Biochemist: The target is a PqqD family protein from Halobacteriovorax. Where is the site?

Structural biologist: On a mostly helical surface and an adjoining loop. Everything I describe, structures and outcomes alike, is computed from models of the interface rather than measured.

Biochemist: The target sequence is: MSELQINEGLKLQKCDDVVSRKNANDIIVLMKMDDSSSFFKINGVAAEVWDLLSDGKSVKEVLDQLEGEYNVTREVLLGDVSKLITQLVDKNLAVTA

The starting nanobody, numbered sequentially, is: EVQLLESGGGLVQAGDSLRLSCAASGRTESIYAMGWFRQAPGKEREFVAAITSVLAFTYYADSVKGRFTISRDNAKNTVYLQMNSLKPEDTAIYYCAATFRVDPPAAQGEDGIDYWGQGTQVTVSS

The two are predicted to dock like this:
Amino acid sequence: MSELQINEGLKLQKCDDVVSRKNANDIIVLMKMDDSSSFFKINGVAAEVWDLLSDGKSVKEVLDQLEGEYNVTREVLLGDVSKLITQLVDKNLAVTA
Amino acid sequence: EVQLLESGGGLVQAGDSLRLSCAASGRTESIYAMGWFRQAPGKEREFVAAITSVLAFTYYADSVKGRFTISRDNAKNTVYLQMNSLKPEDTAIYYCAATFRVDPPAAQGEDGIDYWGQGTQVTVSS
Repeated sequence: MSELQINEGLKLQKCDDVVSRKNANDIIVLMKMDDSSSFFKINGVAAEVWDLLSDGKSVKEVLDQLEGEYNVTREVLLGDVSKLITQLVDKNLAVTA
Repeated sequence: EVQLLESGGGLVQAGDSLRLSCAASGRTESIYAMGWFRQAPGKEREFVAAITSVLAFTYYADSVKGRFTISRDNAKNTVYLQMNSLKPEDTAIYYCAATFRVDPPAAQGEDGIDYWGQGTQVTVSS
């Protein structure tokens, strides 16, 4: 898992045993259905990225949208988005599709 | 050709709080992460905290966890270091740092840093 390689065609799928909730402050909480003691919070730009990926967008589509919103290079965007994806996969909250 | 300008250093007493700022200018769109290192007299420069440019992942040295908080103002290309419960051992020159390397561990080691500020002195008296 620490050697997951992420290309722009990659898509992500939330694990079937994971529940996603969005609270009033637009913070997204992911937790295992059978283990409420372990959860993962996503906010800000990371929440935007999660929403796009959860809608079935590829990494390419996420980067295309974020390039229009943030003054950073595509390489920087891919690096941070890849970090989020790696964390989600490492925590068994999502899988590559 | 990135310039980093620190501010907010000073002399405070143990237990006090202080907030450092670092404004980045120039070709800031390639900055993957910004952060802070510090150097006490006679010691090597050491990592304090870092934050990534877009998703704002944060990293802290063990010695400051729970007391220091790094944050970022995306619109101003500025990072802040809120330092609470300051100790005499926190006395050092604090340097703002930036890396273009798309690799979080690179932001946490001196060798991974591409640009440095001139430093701002923080002195914590007992």

The first mutant has E29→S, A56→G and P104→I. What do those binder residues touch?

Structural biologist: E29, in CDR1, rests against target loop residues N71, V72 and T73. A56, in CDR2, grazes target D80, and P104, in CDR3, has no lasting contact. The set is predicted to be deleterious. Serine keeps a backbone hydrogen bond to T73 but loses the packing there; blame could lie with any of the three.

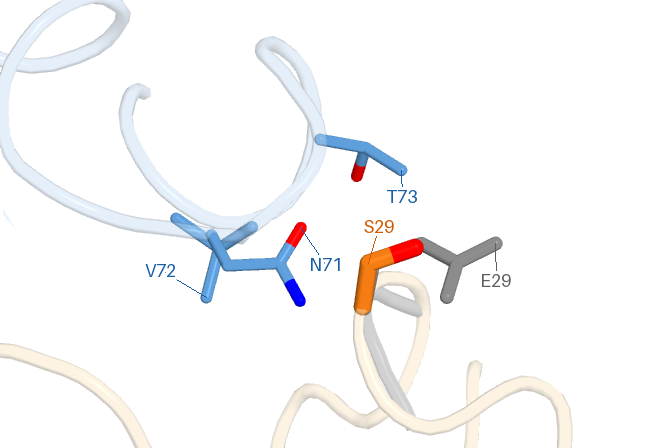
E29→S beside target N71, V72 and T73, with the old side chain gray, the new orange and the target blue. The close-ups each come from a single predicted structure, whose polar contacts are dashed; the text goes by what most predictions agree on, which may be fewer bonds.

Biochemist: Back on the starting design, what about Y32→F, A33→M and P105→N?

Structural biologist: Only Y32 engages the target, lying on V76, G79 and D80 and hydrogen-bonding to D80. The calculation favors this mutant, which becomes the running best. F32 keeps the packing without that bond, so the hydroxyl seems dispensable. M33 and N105 make no steady contact, but binder V54 gains target Y70 and binder L55 gains target V81, suggesting better seating.

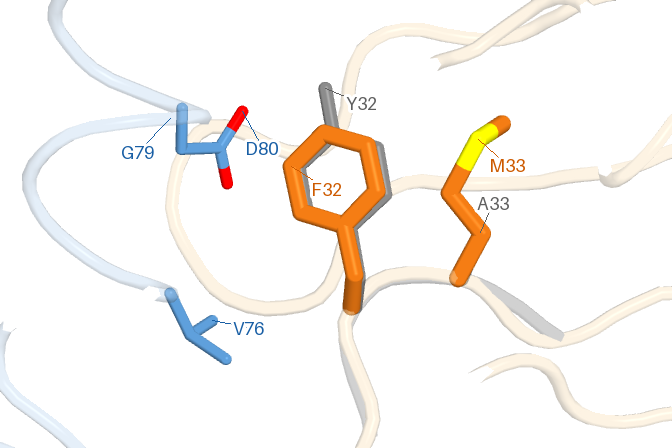
Y32→F and A33→M with target V76, G79 and D80.

Biochemist: On that background, how do E29→S, F57→L and A106→G fare?

Structural biologist: E29 still meets the target loop, F57 in CDR2 covers target K83, L84 and Q87, and A106 is free. The mutant outperforms in silico and is the new running best. L57 keeps K83 and L84, binder F32 and M33 reach K83, and L55 adds target V49. Perhaps the smaller leucine lets its neighbors settle. E29→S now features in both a loss and a gain, leaving its own effect unclear.

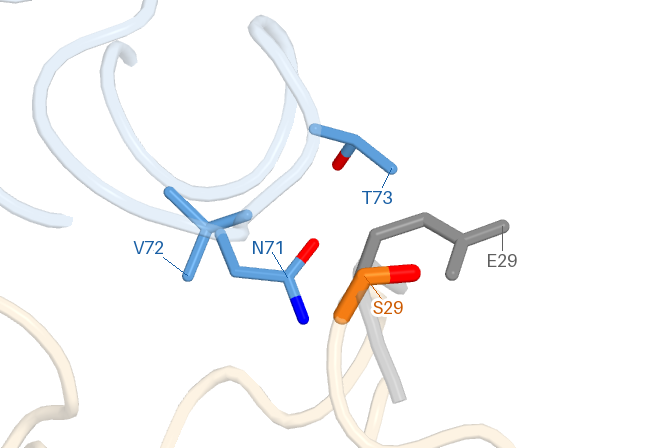
E29→S against target N71, V72 and T73.

Biochemist: What about S29→T, L55→R and Y59→L?

Structural biologist: S29 holds the target loop, L55 nestles among target A46, V49, V81 and L84, and Y59 touches target K83 and hydrogen-bonds to Q87. This is strongly disfavored by the calculation, with no reliable docking. Putting a charge in that hydrophobic pocket is a likely cause.

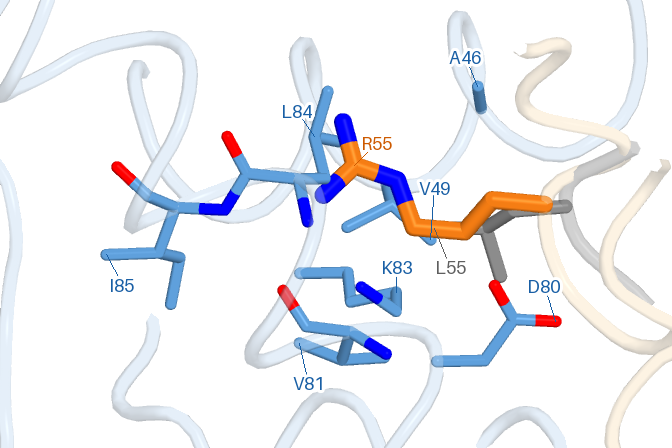
L55→R overlaid on the earlier pose, near target A46, V49, V81 and L84.

Biochemist: And S29→E, I31→P and S53→A?

Structural biologist: S29 is bonded to the backbone of target T73, while I31 and S53 brush target V76. The mutant underperforms in silico. E29 loses that bond, and binder T28 and S30 bond to target N71 instead. Proline may be reshaping CDR1, since glutamate holds the T73 bond in the starting design.

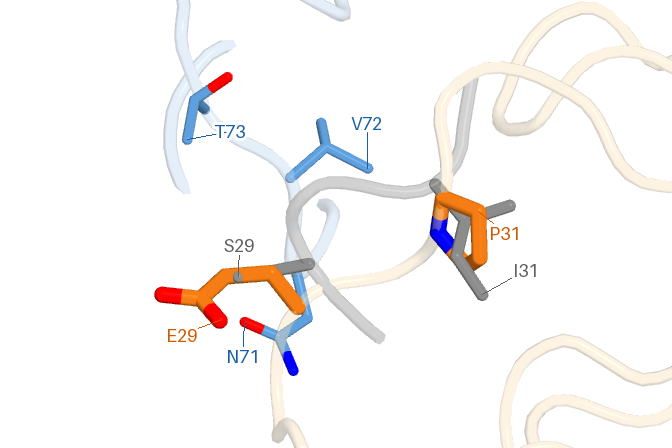
S29→E and I31→P by target N71, V72 and T73.

Biochemist: Suppose we take S29→G, Y59→H and V102→I.

Structural biologist: S29 contacts the target loop, Y59 target K83 and Q87, and V102, in CDR3, target G79. The combination is predicted to be highly deleterious, and its placement is uncertain. Glycine may loosen CDR1, or histidine may fall short of Q87.

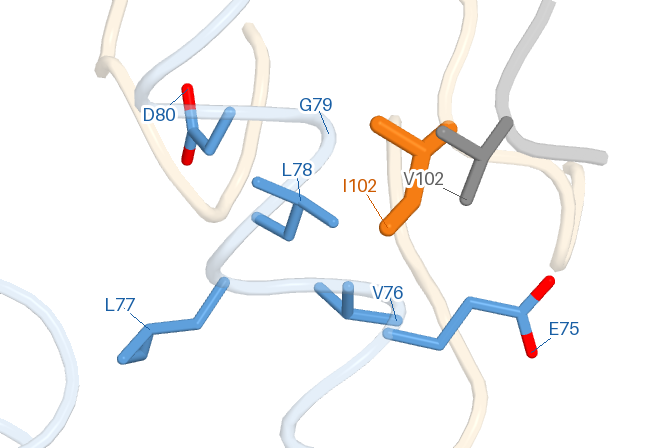
V102→I superimposed on the earlier pose, near target E75, V76 and G79.

Biochemist: How about F32→N, L57→N and D103→L?

Structural biologist: F32 lies over target G79, D80 and K83, L57 meets K83 and L84, and D103 skims K83. The calculation heavily disfavors this and finds no convincing complex. Two small amides probably cannot replace the lost nonpolar surface.

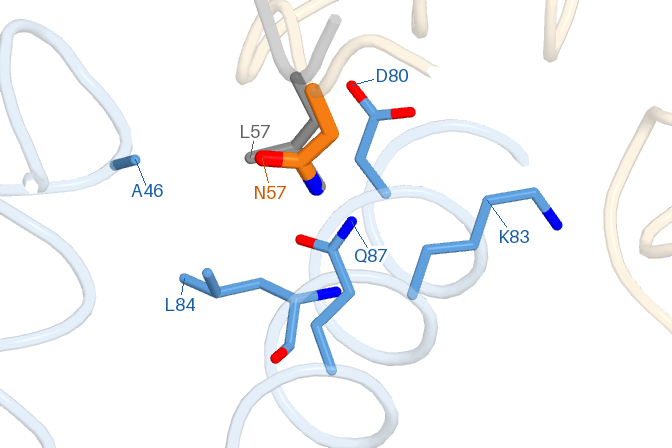
L57→N near target K83, L84 and Q87.

Biochemist: What happens with V54→N, L57→E and P104→R?

Structural biologist: V54 tucks against target Y70, V72 and L77, L57 leans on target K83 and L84, and P104's backbone bonds to K83. It underperforms badly in silico, without a dependable pose. Glutamate could pair with lysine, but stripping two hydrophobic contacts likely costs more.

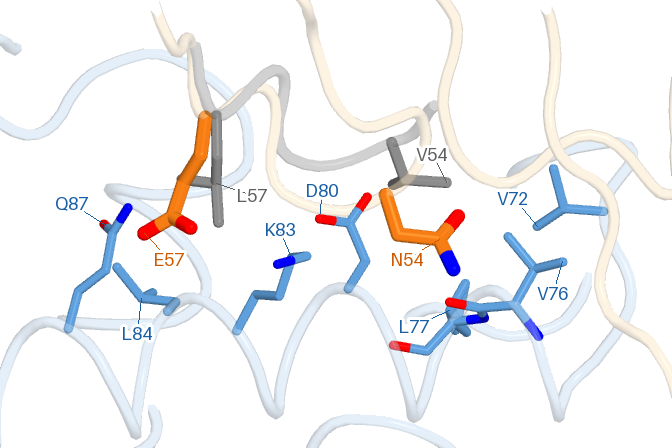
V54→N and L57→E placed on the earlier pose, with target V72, L77, K83 and L84.

Biochemist: And S30→H, Q108→L and G109→P?

Structural biologist: S30 just reaches target T73 and V76; the two CDR3 residues have no stable contact. These mutations are predicted to be beneficial and join the running best. H30 packs against T73, and binder G106 gains a backbone hydrogen bond to target K83. L108 and P109 stay off the target, so any help from them is presumably through loop shape.

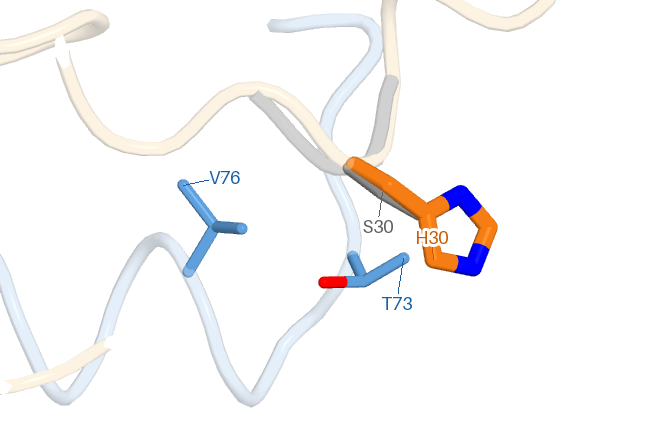
S30→H with target T73 and V76.

Biochemist: From there, what do S29→L, A56→G and V102→P do?

Structural biologist: S29 sits on target N71 and V72, A56 grazes target D80, and V102 now meets target E75. The calculation disfavors them. All three replacements keep the same partners, so the contacts offer no explanation.

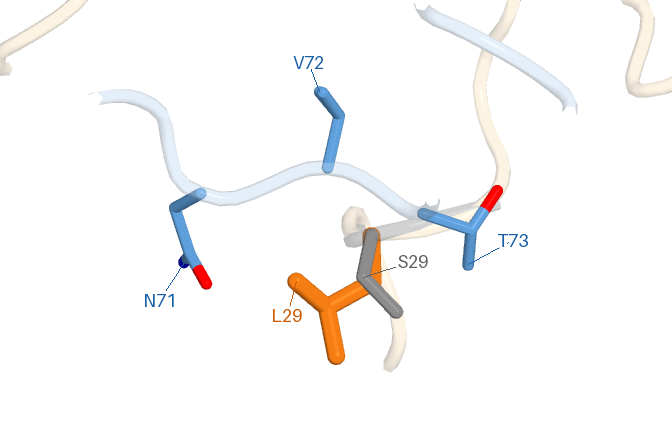
S29→L beside target N71, V72 and T73.

Biochemist: How do T28→S, L55→Q and L57→F compare?

Structural biologist: T28 brushes target N71, L55 fills its pocket, now including target V45, and L57 touches target K83 and L84. They are predicted to be severely deleterious, with no trustworthy binding mode. Glutamine is uncharged, but its amide would probably lack partners in the pocket.

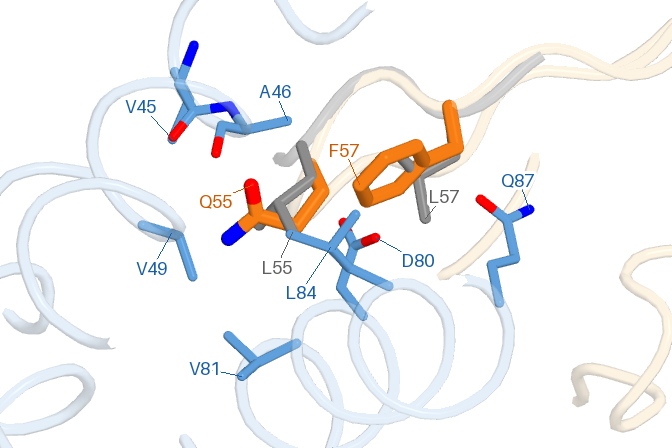
L55→Q and L57→F overlaid on the earlier pose, with target V45, V49, L84 and Q87.

Biochemist: What about T52→H, V54→F and L55→H?

Structural biologist: All three original residues hydrogen-bond to target D80, V54 and L55 through their backbones. The mutant is sharply disfavored by the calculation and cannot be placed with confidence. Three rings may crowd CDR2 away from the aspartate.

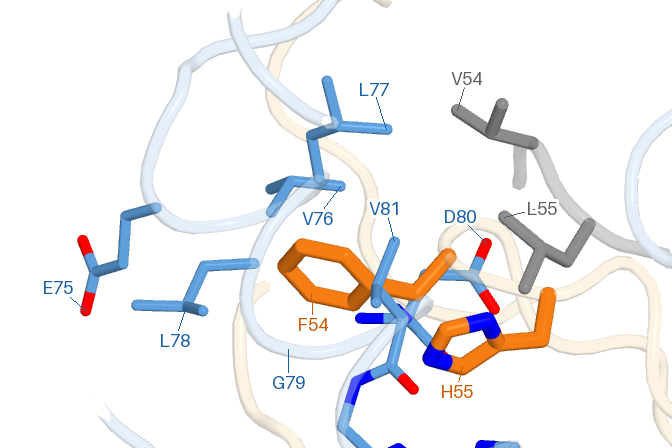
V54→F and L55→H set on the earlier pose, near target L77, D80, V81 and L84.

Biochemist: And V54→T, L57→M and Y59→F?

Structural biologist: V54 contacts target Y70, V72 and L77, L57 target K83 and L84, and Y59 bonds to target Q87. Conservative as they look, these underperform greatly in silico, leaving the pose unresolved. Threonine brings a hydroxyl to a nonpolar patch, while phenylalanine removes the one that can bond to Q87. Either could matter.

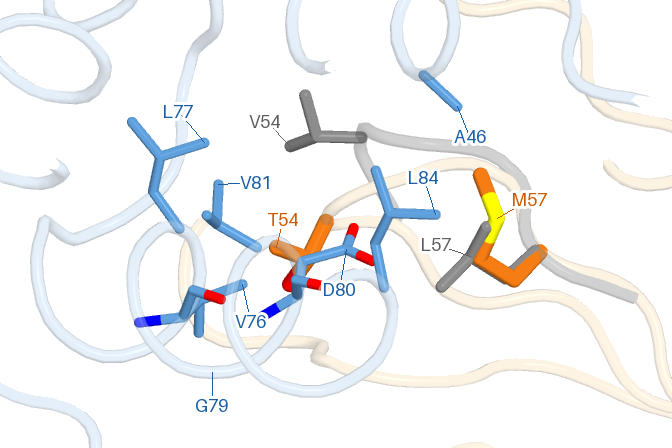
V54→T and L57→M superimposed on the earlier pose, near target L77, D80 and L84.

Biochemist: What of S53→F, L55→Y and V102→I?

Structural biologist: S53 skims target V72, V76 and D80, L55 occupies its pocket, and V102 touches target E75. The prediction is strongly deleterious, with no credible docking. The aromatic rings may be too bulky here.

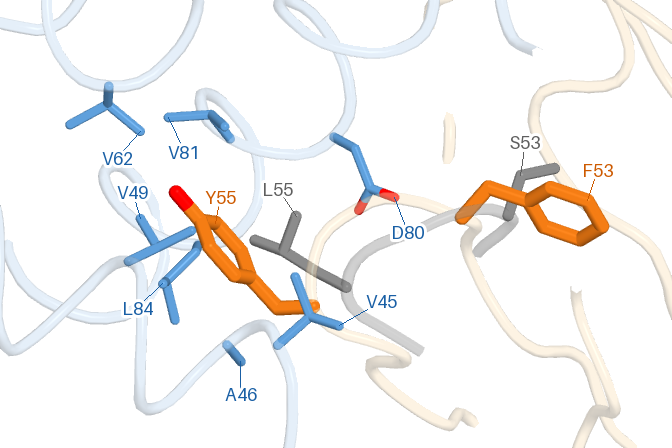
L55→Y and S53→F laid over the earlier pose, with target V45, V49, D80 and L84.

Biochemist: Take F32→Y, L55→F and L57→F.

Structural biologist: F32 covers target G79, D80 and K83, L55 is in the pocket, and L57 adjoins target L84. The calculation disfavors this by a wide margin. Y32 regains its D80 bond and F55 keeps leucine's partners, but binder V54 leaves target Y70, and Y59 loses its Q87 bond. Extra bulk probably displaces CDR2.

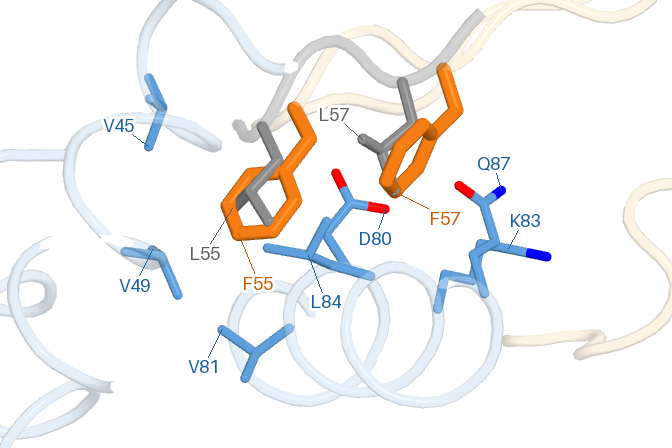
L55→F and L57→F among target V45, V49, K83, L84 and Q87.

Biochemist: How about S29→L, L57→F and D111→S?

Structural biologist: S29 meets the target loop, L57 target K83 and L84, and D111 nothing consistently. This falls far below the running best in silico. L29 keeps serine's contacts, while F57 reaches target Q87 and binder Y59 loses its bond there. That bond also vanishes in the previous mutant, suggesting the ring interferes with it.

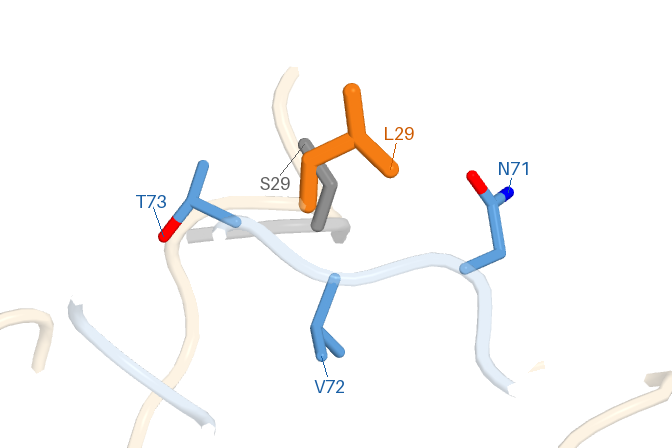
S29→L with target N71, V72 and T73.

Biochemist: And I31→F, A56→G and V102→I?

Structural biologist: I31 grazes target V76, A56 grazes target D80, and V102 rests on target E75. Together they are predicted to be very deleterious. The only contact change is I102 adding V76, which hardly explains it.

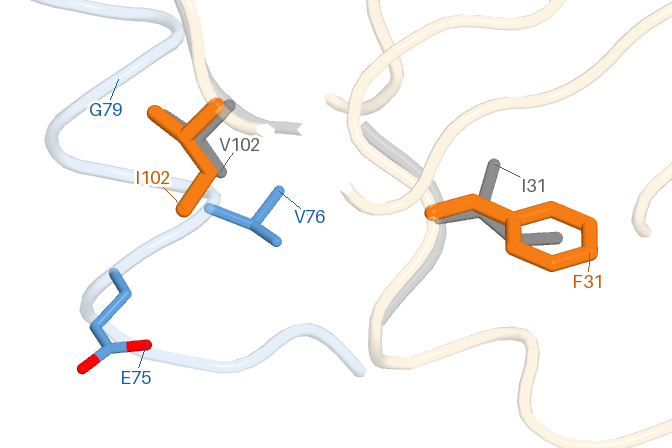
V102→I and I31→F near target E75, V76 and G79.

Biochemist: What about H30→S, A56→G and V102→P?

Structural biologist: H30 packs against target T73, A56 brushes target D80, and V102 meets target E75. The mutant is disfavored by the calculation. S30 only skims T73, and P102 leaves E75. Those losses may contribute, but every mutant with A56→G underperforms, so added CDR2 flexibility is also a suspect.

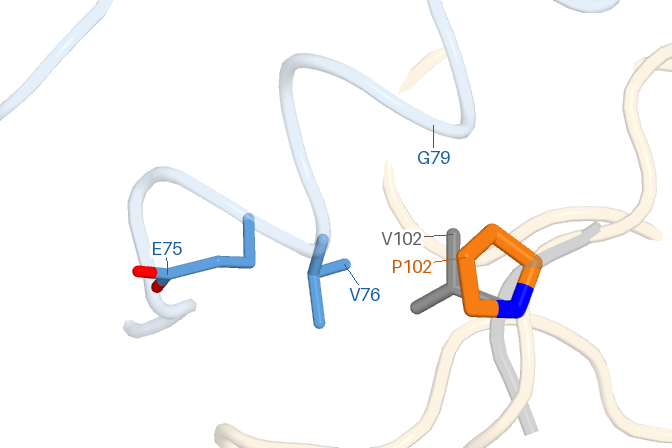
V102→P beside target E75, V76 and G79.

Biochemist: Which design comes out best overall?

Structural biologist: The one carrying E29→S, S30→H, Y32→F, A33→M, F57→L, P105→N, A106→G, Q108→L and G109→P. It far outperforms the start in silico, with a confidently modelled interface.

Its sequence is: EVQLLESGGGLVQAGDSLRLSCAASGRTSHIFMMGWFRQAPGKEREFVAAITSVLALTYYADSVKGRFTISRDNAKNTVYLQMNSLKPEDTAIYYCAATFRVDPNGALPEDGIDYWGQGTQVTVSS

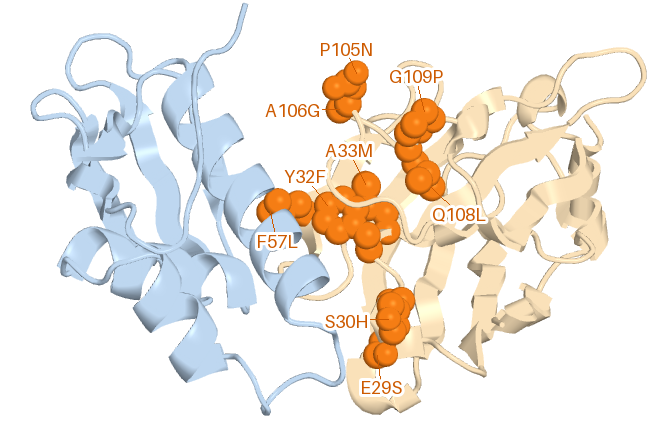
The final complex, with the target pale blue, the binder pale orange and side chains that differ from the start as orange spheres.

Biochemist: So what does this target want from a binder?

Structural biologist: The predictions favor a CDR2 with compact, aliphatic side chains: V54 against target Y70, V72 and L77, L55 in the pocket of target V45, A46, V49, V81 and L84, and L57 on target K83 and L84. Target D80 takes hydrogen bonds from binder T52 and the backbones of V54 and L55, while Y59 supplies a hydroxyl for target Q87. In CDR1, the favored arrangement has residue 29's backbone bonded to target T73, H30 packed beside it, and nonpolar F32 and M33 against target K83.

The calculations argue against polar, charged or aromatic replacements at binder positions 54, 55 and 57, and against replacing A56, Y59 or V102. Since the mutations always come in threes, each of these preferences remains an inference.